Researcher: The target is an NHL repeat-containing protein from Rotaria: MFICDHNNKRVQRWLKNDTHGQTIIANISCWGLAMDKEGSLHVSDNEHRVTKWPSSQIVAGGHGQGPALNQLGQPVHLFVDEHKSVFVADALHNRVMQWPLGAKEGILVAGANEVDSTVDYLNSPTAVIVDHMGTIYVADYNNHRIVRWFNGSTSGHVIMAEQGVGIGIPQVPYPYDLAFDRQGNLYVTELLNSRIRMFPIDKISCVKRTCQKFVIS

The starting binder is a nanobody of 123 residues: QLQLQESGPGLVKPSETLSLTCTVSGGSIHWIISLWSWIRQPPGKGLEWIGHINYSKNEYYNPSLENRVTISVDTSKNQFSLKLSSVTAADTAVYYCARPQPPNSLRTGFAYRGQGTLVTVSS

The predicted pose of the binder on its target:
């Protein structure tokens, strides 16, 4: 298990039955972790970038904070697909960006830059995952919802909604991170409630066995 | 390391406004995912959430208090504040400022909170 220990500026590895974590990356104010199928760890951080480990290669962003295609702003969680594309929740710029393997700039895959009001725009997205069909699921943190972008679609569809944060009112207040289990059930972590909620989507059934999350402390 | 410190008067007269300030050090108040929160604990009772303010400056309040409470941020001083108007003896409590931790924390809810400050409402 890998943990992002943001406040101590480190990433730790915890083995089964360990009483102590091992620091594997030091001096990194990390936010999100994702592992590729070959065991390389991808880390987002306060330098507005994603780095691949152990090589420490920059694979997304790393050109300062900003909205350019080669930049990120306060990146949070990320996803690495079977082709080693890196999908990043670019929270400050209200978008999800995809960096194909070896790309020098990202591709906008969710969100829009227009501020005019009648379209579903993201607000501080914190997490992204992609299913095997290429469907993109986004935790739309400050909009208290989960949005789905079908492969090839130009617009998102709200799959879990709505209403502002308050006691007992929002269905998904401040969704922070996303994961699939092996049956394709969507798991959502919520910042305020310190809980993980499972949401079946279409043909999805619930299994909790693999819903471990990377932790920020 | 992140630290939060409450400050303000310990004694407030009935019908007046309780005013507290939280100073954040060892971290920035500008983090987009942070929820800058106030909670309180009346004598002999559990913790009660008062409200929070997010990065977009949206304010969310406990419905039992929402008519009397305001939370605001001063980013230039790395501070946020609480005002609770028209106080009564029922508002006597230890007041804490806090920031929630992500859900996978071993701690419940508010892992970064101040030491607390007792505010007594008395004539």
């Amino acid at each position: 298990m890998f943990i992002c220990d943001h406040n101590n500026k480190r990433v730790q590895r915890w083995l089964k039955n360990d009483t102590h974590g091992q620091t594997i990356i030091a001096n990194i104010s990390c936010w999100g972790l994702a592992m590729d199928k070959e065991g390389s760890l991808h880390v987002s951080d306060n330098e507005h970038r994603v780095t691949k480990w152990p090589s420490s290669q920059i694979v997304a962003g790393g050109h300062g904070q900003g909205p350019a295609l080669n930049q990120l702003g306060q990146p949070v969680h990320l996803f690495v697909d079977e082709h080693k594309s890196v999908f990043v929740a670019d929270a400050l710029h209200n978008r999800v960006m995809q960096w194909p393997l070896g790309a020098k700039e990202g591709i906008l895959v969710a969100g829009a830059n227009e501020v005019d009001s009648t379209v579903d725009y993201l607000n501080s997205p914190t997490a992204v995952i992609v299913d095997h069909m290429g469907t993109i699921y986004v935790a739309d943190y400050n909009n208290h919802r989960i949005v789905r972008w079908f492969n090839g679609s130009t617009s998102g569809h709200v799959i879990m909604a709505e209403q502002g944060v308050g006691i007992g009112i929002p269905q998904v207040p401040y969704p922070y991170d996303l994961a699939f289990d092996r049956q394709g059930n969507l798991y959502v972590t919520e910042l305020l409630n310190s809980r993980i909620r499972m949401f079946p989507i279409d043909k999805i059934s619930c299994v909790k066995r693999t819903c471990q999350k990377f932790v920020i402390s | 390391q992140l630290q939060l410190q409450e400050s303000g008067p310990g004694l407030v007269k009935p019908s007046e406004t309780l005013s507290l300030t939280c100073t954040v050090s060892g971290g920035s108040i500008h983090w987009i995912i942070s929820l800058w929160s106030w909670i309180r604990q009346p004598p002999g009772k559990g913790l009660e959430w008062i409200g929070h303010i997010n990065y977009s400056k949206n304010e969310y309040y406990n419905p039992s208090l929402e008519n009397r409470v305001t939370i605001s941020v001063d980013t230039s001083k790395n501070q946020f504040s609480l005002k609770l108007s028209s106080v009564t003896a029922a508002d006597t409590a230890v007041y804490y400022c806090a920031r929630p931790q992500p859900p996978n924390s071993l701690r419940t809810g508010f892992a970064y909170r101040g030491q607390g400050t007792l505010v007594t409402v008395s004539s």

Where do they meet?

Modeller: The structures, and the binding outcomes drawn from them, are computed rather than measured. Numbering runs sequentially along each chain, with no antibody scheme. The site is rich in aromatic and other nonpolar side chains, and all three binding loops reach it. In CDR1, binder Trp31, Ile32, Ile33 and Leu35 cover a surface that includes target Trp31, Leu92, Tyr141, Tyr176 and Leu192. In CDR2, binder His52 and Asn54 hydrogen-bond to target Tyr174, and binder Tyr60 to target His144. CDR3 lays prolines against target Tyr176, Leu191 and Leu192.

Researcher: Is the binder mutant with Pro103 to Ala and Asn104 to Trp an upgrade or a downgrade?

Modeller: A predicted downgrade. In CDR3, Pro103 rests against target Tyr176, Thr189 and Leu191, while Asn104 has no stable partner. The mutant cannot be placed reliably, so either the lost ring or the added bulk could be responsible. The starting sequence remains the working design.

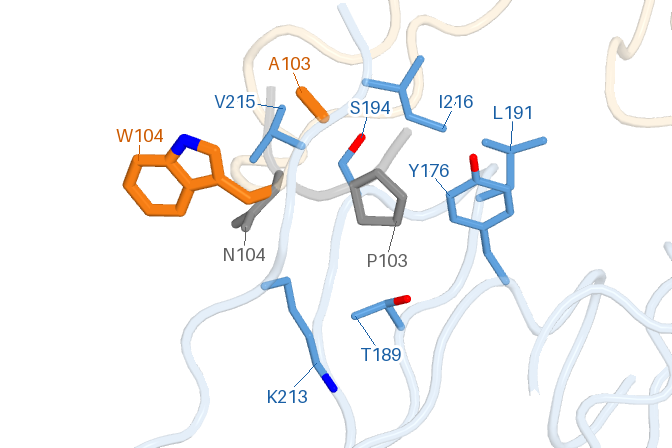
Pro103 to Ala and Asn104 to Trp, laid onto the earlier pose near target Tyr176, Thr189 and Leu191, with old side chains gray, new ones orange and target residues blue. In every panel, a dashed line is a polar contact in that particular model; some don't hold up in repeat predictions, and the text doesn't count them.

Researcher: Does binding survive Tyr60 to Ile and Pro102 to Ala intact?

Modeller: No, it is predicted to weaken. Isoleucine cannot make Tyr60's hydrogen bond to target His144, and alanine offers less surface than Pro102 to target Tyr176. Both explanations are inferences, since no dependable pose emerges.

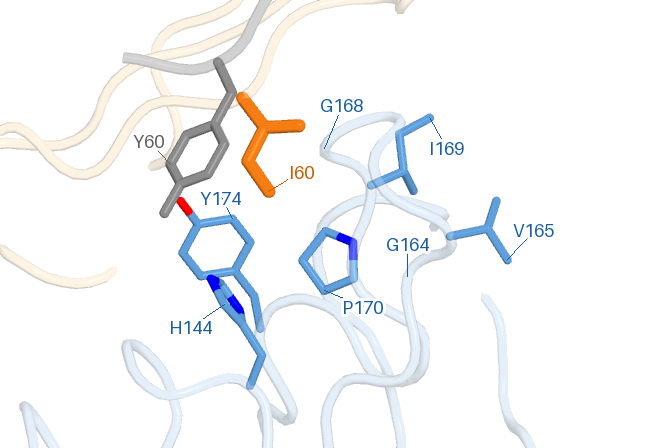
Tyr60 to Ile, with target His144, Pro170 and Tyr174.

Researcher: Do Tyr60 to Phe and Pro102 to Leu tend to improve or spoil binding?

Modeller: They probably spoil it, though the prediction leaves some doubt. Phenylalanine keeps the ring but lacks the hydroxyl for bonding to target His144, and leucine may loosen the loop beside target Tyr176. The mutant's placement is too uncertain to confirm either idea.

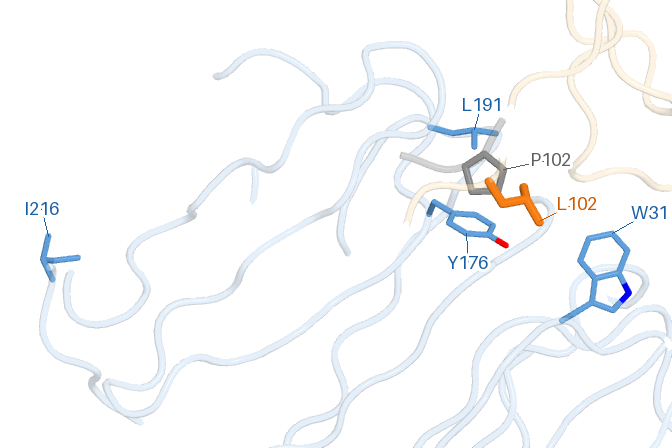
Pro102 to Leu, with target Trp31, Tyr176 and Leu191.

Researcher: Do Ile33 to Leu and Leu35 to Ile improve binding?

Modeller: Yes, predicted binding improves, and this becomes the working design. Both CDR1 residues stay hydrophobic but branch differently, and the pose shifts. Leu33 keeps target Tyr141 and Tyr176, including the backbone hydrogen bond to Tyr141, and trades target Trp31 for Val76 and Thr126. Ile35 holds target Tyr174 and Leu192, while target Leu191 passes to binder Pro100. A closer fit of shapes is plausible, though neither substitution can be credited alone.

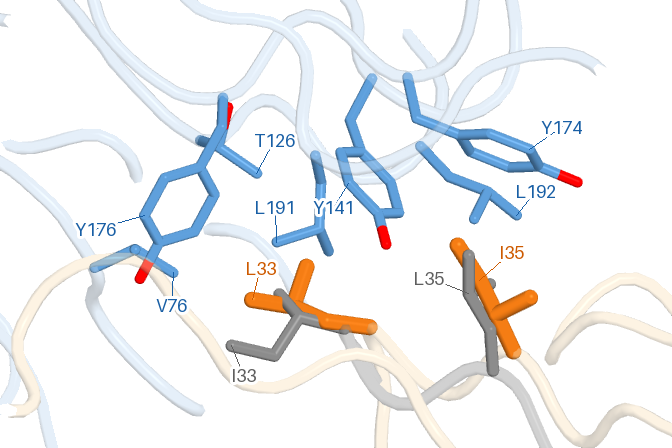
Ile33 to Leu and Leu35 to Ile, with target Val76, Thr126, Tyr141, Tyr174 and Leu192.

Researcher: Is Tyr55 to Leu with Gly109 to Ala an upgrade or a downgrade?

Modeller: A computed downgrade. Tyr55 in CDR2 only grazes target Leu92 and Asn142, and Gly109 in CDR3 has no lasting contact. With no reliable pose for the mutant, the contacts do not explain the loss.

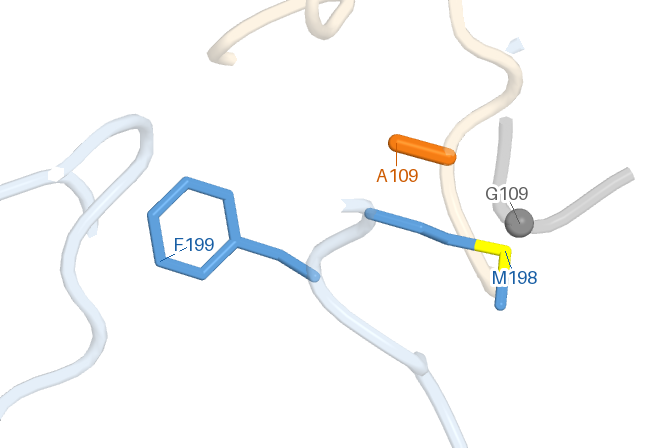
Gly109 to Ala, laid onto the earlier pose, with target Met198 and Phe199.

Researcher: Does binding survive Leu33 to Lys and Pro102 to Ala intact?

Modeller: No, it weakens sharply in the prediction. Leu33 sits among target Val76, Thr126, Tyr141 and Tyr176, where burying a charge would likely be costly. Pro102 has no steady contact in the working design but could shape its loop. The mutant finds no convincing placement.

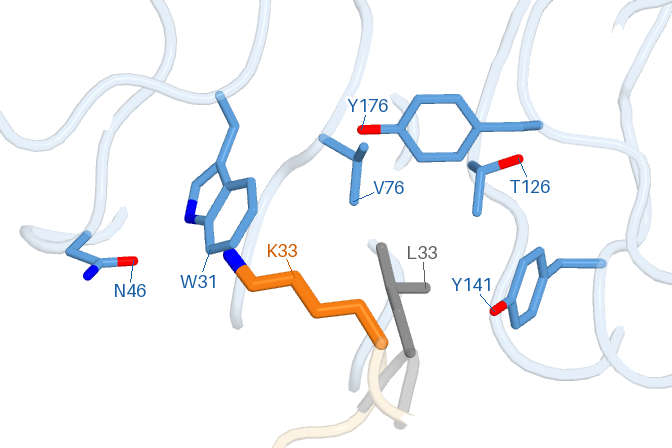
Leu33 to Lys, laid onto the earlier pose, with target Val76, Thr126, Tyr141 and Tyr176.

Researcher: Do Leu33 to Val and Tyr60 to Lys tend to improve or spoil binding?

Modeller: They are expected to spoil it badly. Valine is shorter and may underfill the space by target Val76 and Thr126, while lysine puts a flexible, charged chain where tyrosine bonds to target His144. No trustworthy pose is available to check this.

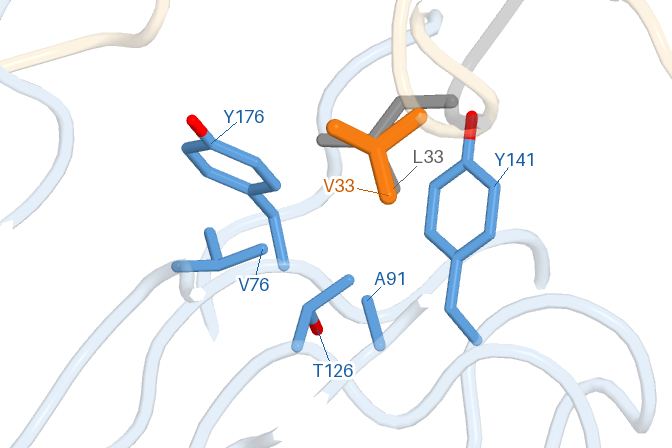
Leu33 to Val, with target Val76, Thr126, Tyr141 and Tyr176.

Researcher: Do Leu33 to Tyr and Tyr112 to Asp improve binding?

Modeller: No, they make modelled binding worse. Tyr33 keeps the backbone bond to target Tyr141 but exchanges target Val76 and Thr126 for Trp31. The pose shifts, and binder Ile32 leaves target Ser124, so the larger ring may fit less well. In CDR3, Asp112 also loses tyrosine's hydrogen bond to target Asn7.

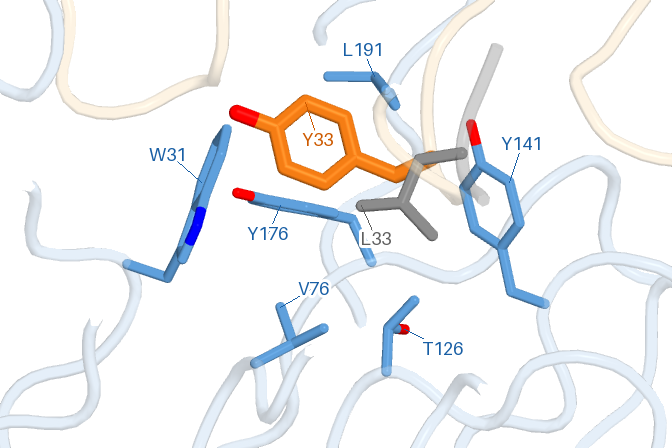
Leu33 to Tyr, with target Trp31, Val76, Tyr141 and Tyr176.

Researcher: Is Tyr55 to Phe with Asn104 to Ser an upgrade or a downgrade?

Modeller: Neither; a sideways move in the prediction, so the working design stays. Phe55 still brushes target Leu92, and Ser104 gives up faint contacts with target Ile3 and Cys4. The pose shifts and some packing rearranges, but the tyrosine hydroxyl and asparagine amide appear to contribute little.

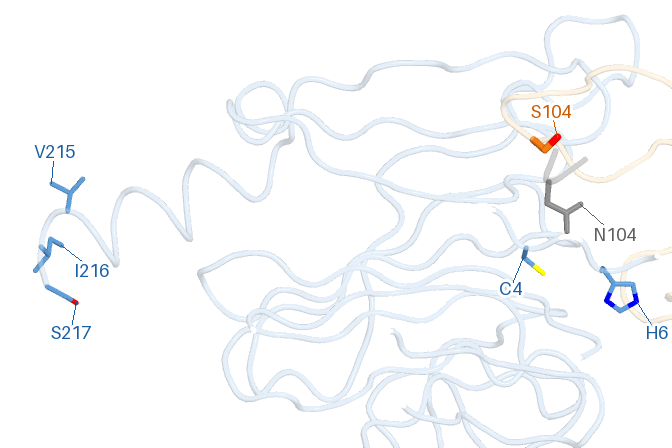
Asn104 to Ser, with target Cys4, His6 and Ile216.

Researcher: Does binding survive Tyr60 to Glu and Gly109 to Tyr intact?

Modeller: No, computed binding falls steeply. Glutamate replaces the aromatic partner of target His144, and tyrosine adds bulk at a glycine that has no regular contact but may help CDR3 bend. The mutant's pose is unresolved, leaving both possibilities open.

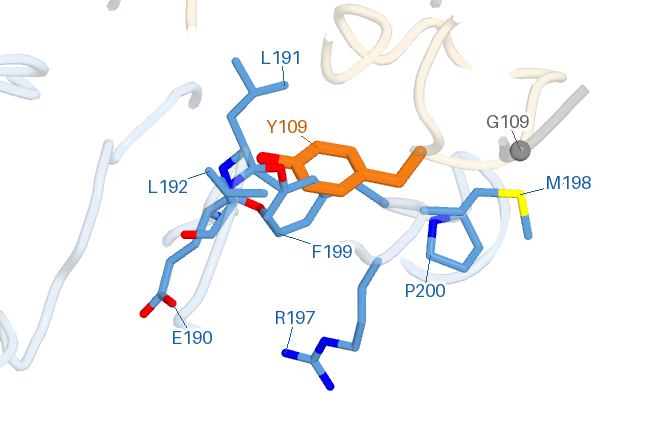
Gly109 to Tyr, laid onto the earlier pose, with target Glu190, Arg197 and Phe199.

Researcher: Do Asn54 to Tyr and Ala98 to Ile tend to improve or spoil binding?

Modeller: They are predicted to spoil it severely. Asn54 touches and hydrogen-bonds to target Tyr174, and a large ring may not fit there. Ala98, at the base of CDR3, has no stable target contact, so extra bulk might disturb the binder itself. No clear binding pose remains.

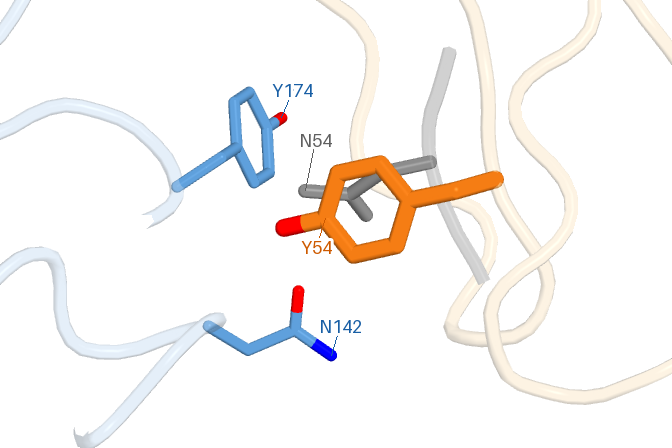
Asn54 to Tyr, with target Asn142 and Tyr174.

Researcher: Do Ser37 to Glu and Tyr60 to Gln improve binding?

Modeller: No, they make predicted binding far worse. Glutamine can form hydrogen bonds but may lack tyrosine's reach toward target His144. Ser37, at the end of CDR1, makes no steady target contact, so a charge there might act indirectly. The mutant cannot be positioned with confidence.

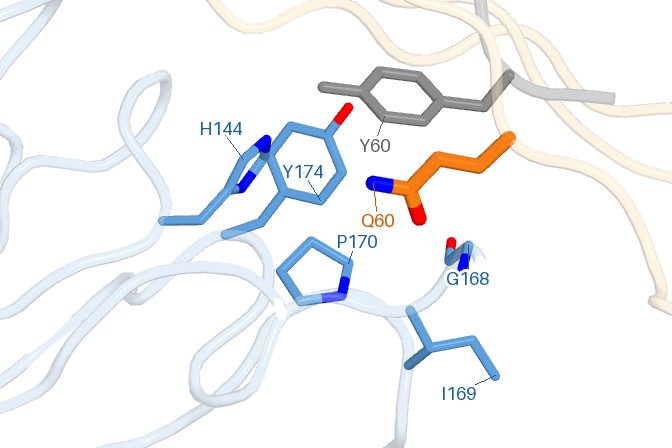
Tyr60 to Gln, with target His144, Pro170 and Tyr174.

Researcher: Is Pro103 to Glu with Leu106 to Gly an upgrade or a downgrade?

Modeller: A predicted upgrade, and both join the working design. Position 103 moves from target Tyr176 to His6 and Trp31, while Gly106 gives up leucine's contacts with target Ile3 and Trp14. In the shifted pose, binder Pro102 gains a backbone hydrogen bond to target Tyr176, and binder Tyr60 settles against target His144 and Pro170. The benefit may come from reseating CDR3, and nothing isolates a role for the new charge.

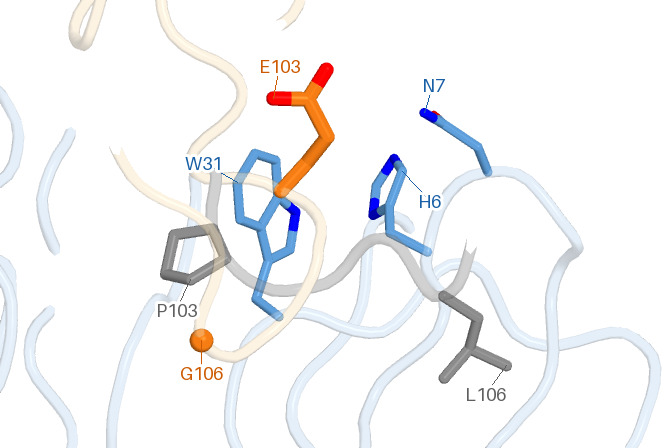
Pro103 to Glu and Leu106 to Gly, the old binder laid onto the new pose, with target His6, Asn7 and Trp31.

Researcher: Does binding survive the binder's Trp31 to Ile and Ile35 to Gly intact?

Modeller: No, it is expected to weaken greatly. Binder Trp31 lies against target Trp31, and Ile35 against target Tyr174 and Leu192. Shrinking one side chain and removing the other probably strips away much of CDR1's nonpolar contact, although the mutant has no credible pose to inspect.

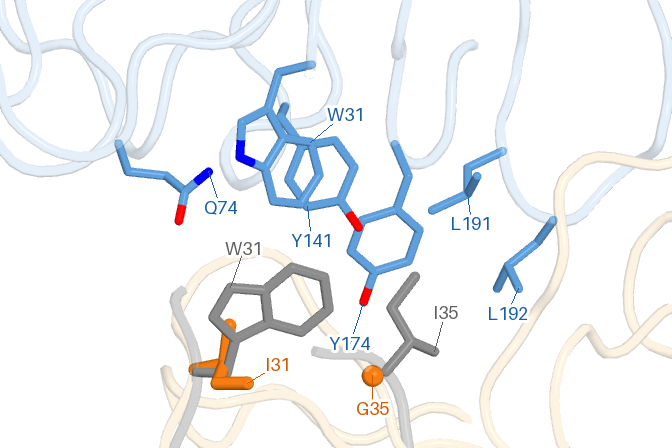
Binder Trp31 to Ile and Ile35 to Gly, laid onto the earlier pose, with target Trp31, Tyr174 and Leu192.

Researcher: Do Tyr60 to Gln and Pro102 to Ile tend to improve or spoil binding?

Modeller: They spoil modelled binding by a wide margin. Gln60 only skims target His144, losing tyrosine's hydrogen bond and its contact with target Pro170. Ile102 preserves proline's contacts with target Tyr176 and Leu191, but nearby binder Ser105 loses its backbone bond to target Cys4. The damage could therefore lie in either loop.

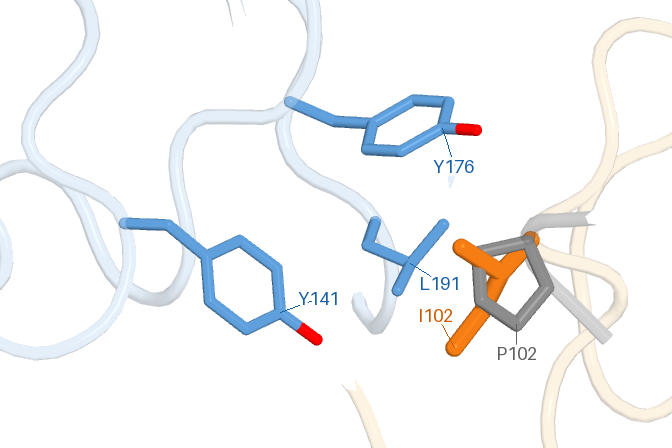
Pro102 to Ile, with target Tyr141, Tyr176 and Leu191.

Researcher: Do Ser105 to Pro and Arg107 to Ser improve binding?

Modeller: Yes, in the prediction, and the working design takes both. Pro105 loses serine's backbone bond to target Cys4 and its contact with target Ile3, and Ser107 drops a light touch on target Leu191. Binder Pro102 gains target Trp31, but binder Tyr60 loses target Pro170 and binder Tyr112 its bond to target Asn7. These contacts do not readily explain a gain; proline may stiffen CDR3 in a useful shape.

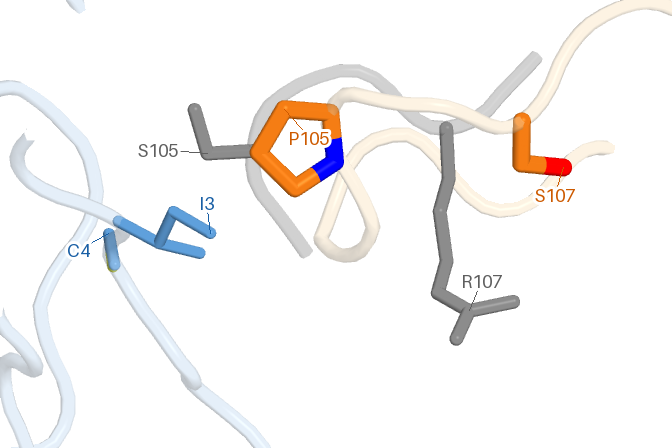
Ser105 to Pro and Arg107 to Ser, with target Ile3 and Cys4.

Researcher: Is Pro105 to Ile with Phe110 to Ile an upgrade or a downgrade?

Modeller: A large computed downgrade. In CDR3, Phe110 leans on target Leu192 and Pro105 just reaches target Cys4, whereas neither isoleucine holds a contact. Binder Leu33 also loses target Trp31, which it touches in the working design. Lost aromatic packing and a looser loop are both plausible causes.

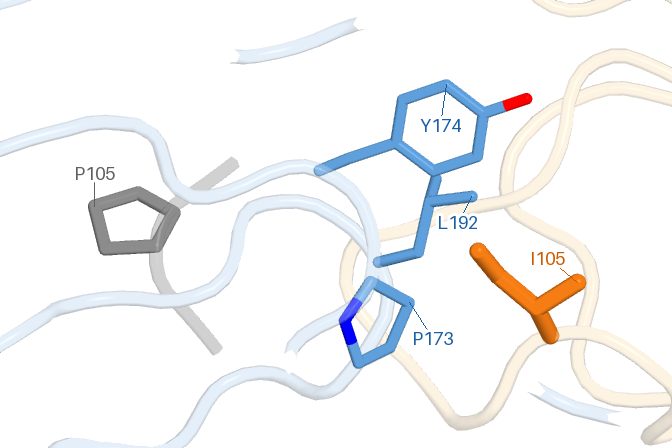
Pro105 to Ile, the old binder laid onto the new pose, with target Pro173, Tyr174 and Leu192.

Researcher: Does binding survive Asn54 to Asp and Tyr60 to Trp intact?

Modeller: No, it is predicted to be far weaker. Asp54 keeps the hydrogen bond to target Tyr174 but brings a charge to the interface. Trp60 spreads over target His144, Gly168 and Pro170, and bonds to target Tyr174 instead of His144. Elsewhere, binder Leu33 and Pro102 lose target Trp31, and binder Thr108 loses target Ser194. The new local contacts may come at the expense of the wider fit.

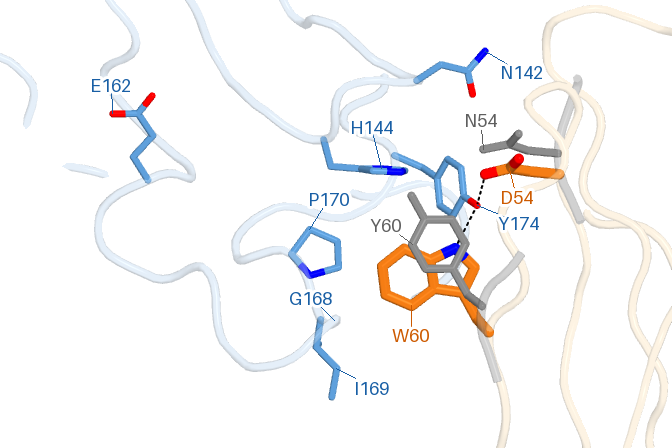
Asn54 to Asp and Tyr60 to Trp, with target His144, Gly168, Pro170 and Tyr174.

Researcher: Which design comes out best overall?

Modeller: The one carrying Ile33 to Leu, Leu35 to Ile, Pro103 to Glu, Ser105 to Pro, Leu106 to Gly and Arg107 to Ser. It is predicted to bind far better than the start, with a confidently modelled interface. Its sequence is: QLQLQESGPGLVKPSETLSLTCTVSGGSIHWILSIWSWIRQPPGKGLEWIGHINYSKNEYYNPSLENRVTISVDTSKNQFSLKLSSVTAADTAVYYCARPQPENPGSTGFAYRGQGTLVTVSS

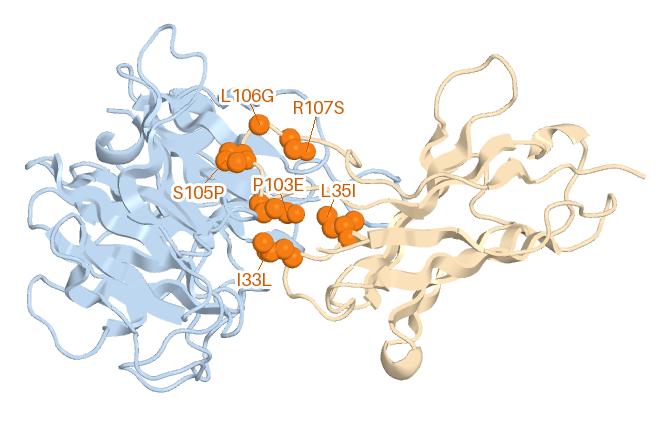
The whole final complex, target pale blue and binder pale orange, with side chains that differ from the start as orange spheres.

Researcher: What does this target want from a binder?

Modeller: The predictions favor a hydrophobic CDR1: binder Trp31 against target Trp31, Ile32 against target Ala91 and Leu92, Leu33 against target Trp31 and Tyr141, and Ile35 against target Tyr174 and Leu192. Position 33 seems to suit a medium aliphatic side chain, with its backbone bonded to target Tyr141.

In CDR2 they favor well-placed hydrogen bonds, from binder His52 and Asn54 to target Tyr174, Ser56 to target Asn123, and Tyr60 to target His144. Every mutant replacing Tyr60 fares worse, though the phenylalanine case is less certain.

In CDR3 they favor rings against nonpolar surface. Binder Pro100 and Phe110 meet target Leu192, and Pro102 meets target Trp31, Tyr176 and Leu191. Binder Glu103 adds contact with target His6 and Trp31, and Thr108 with target Asn193 and Ser194. The binder's stretch from 103 to 107 has room for reshaping, even when some contacts disappear.

Because the substitutions all come in pairs, each single-position preference is an inference. With that limit, the predictions favor avoiding charge, a shorter chain or a large ring at binder position 33, smaller side chains at 31, 35 and 110, bulk or charge at 54, and replacement of Tyr60 or Gly109.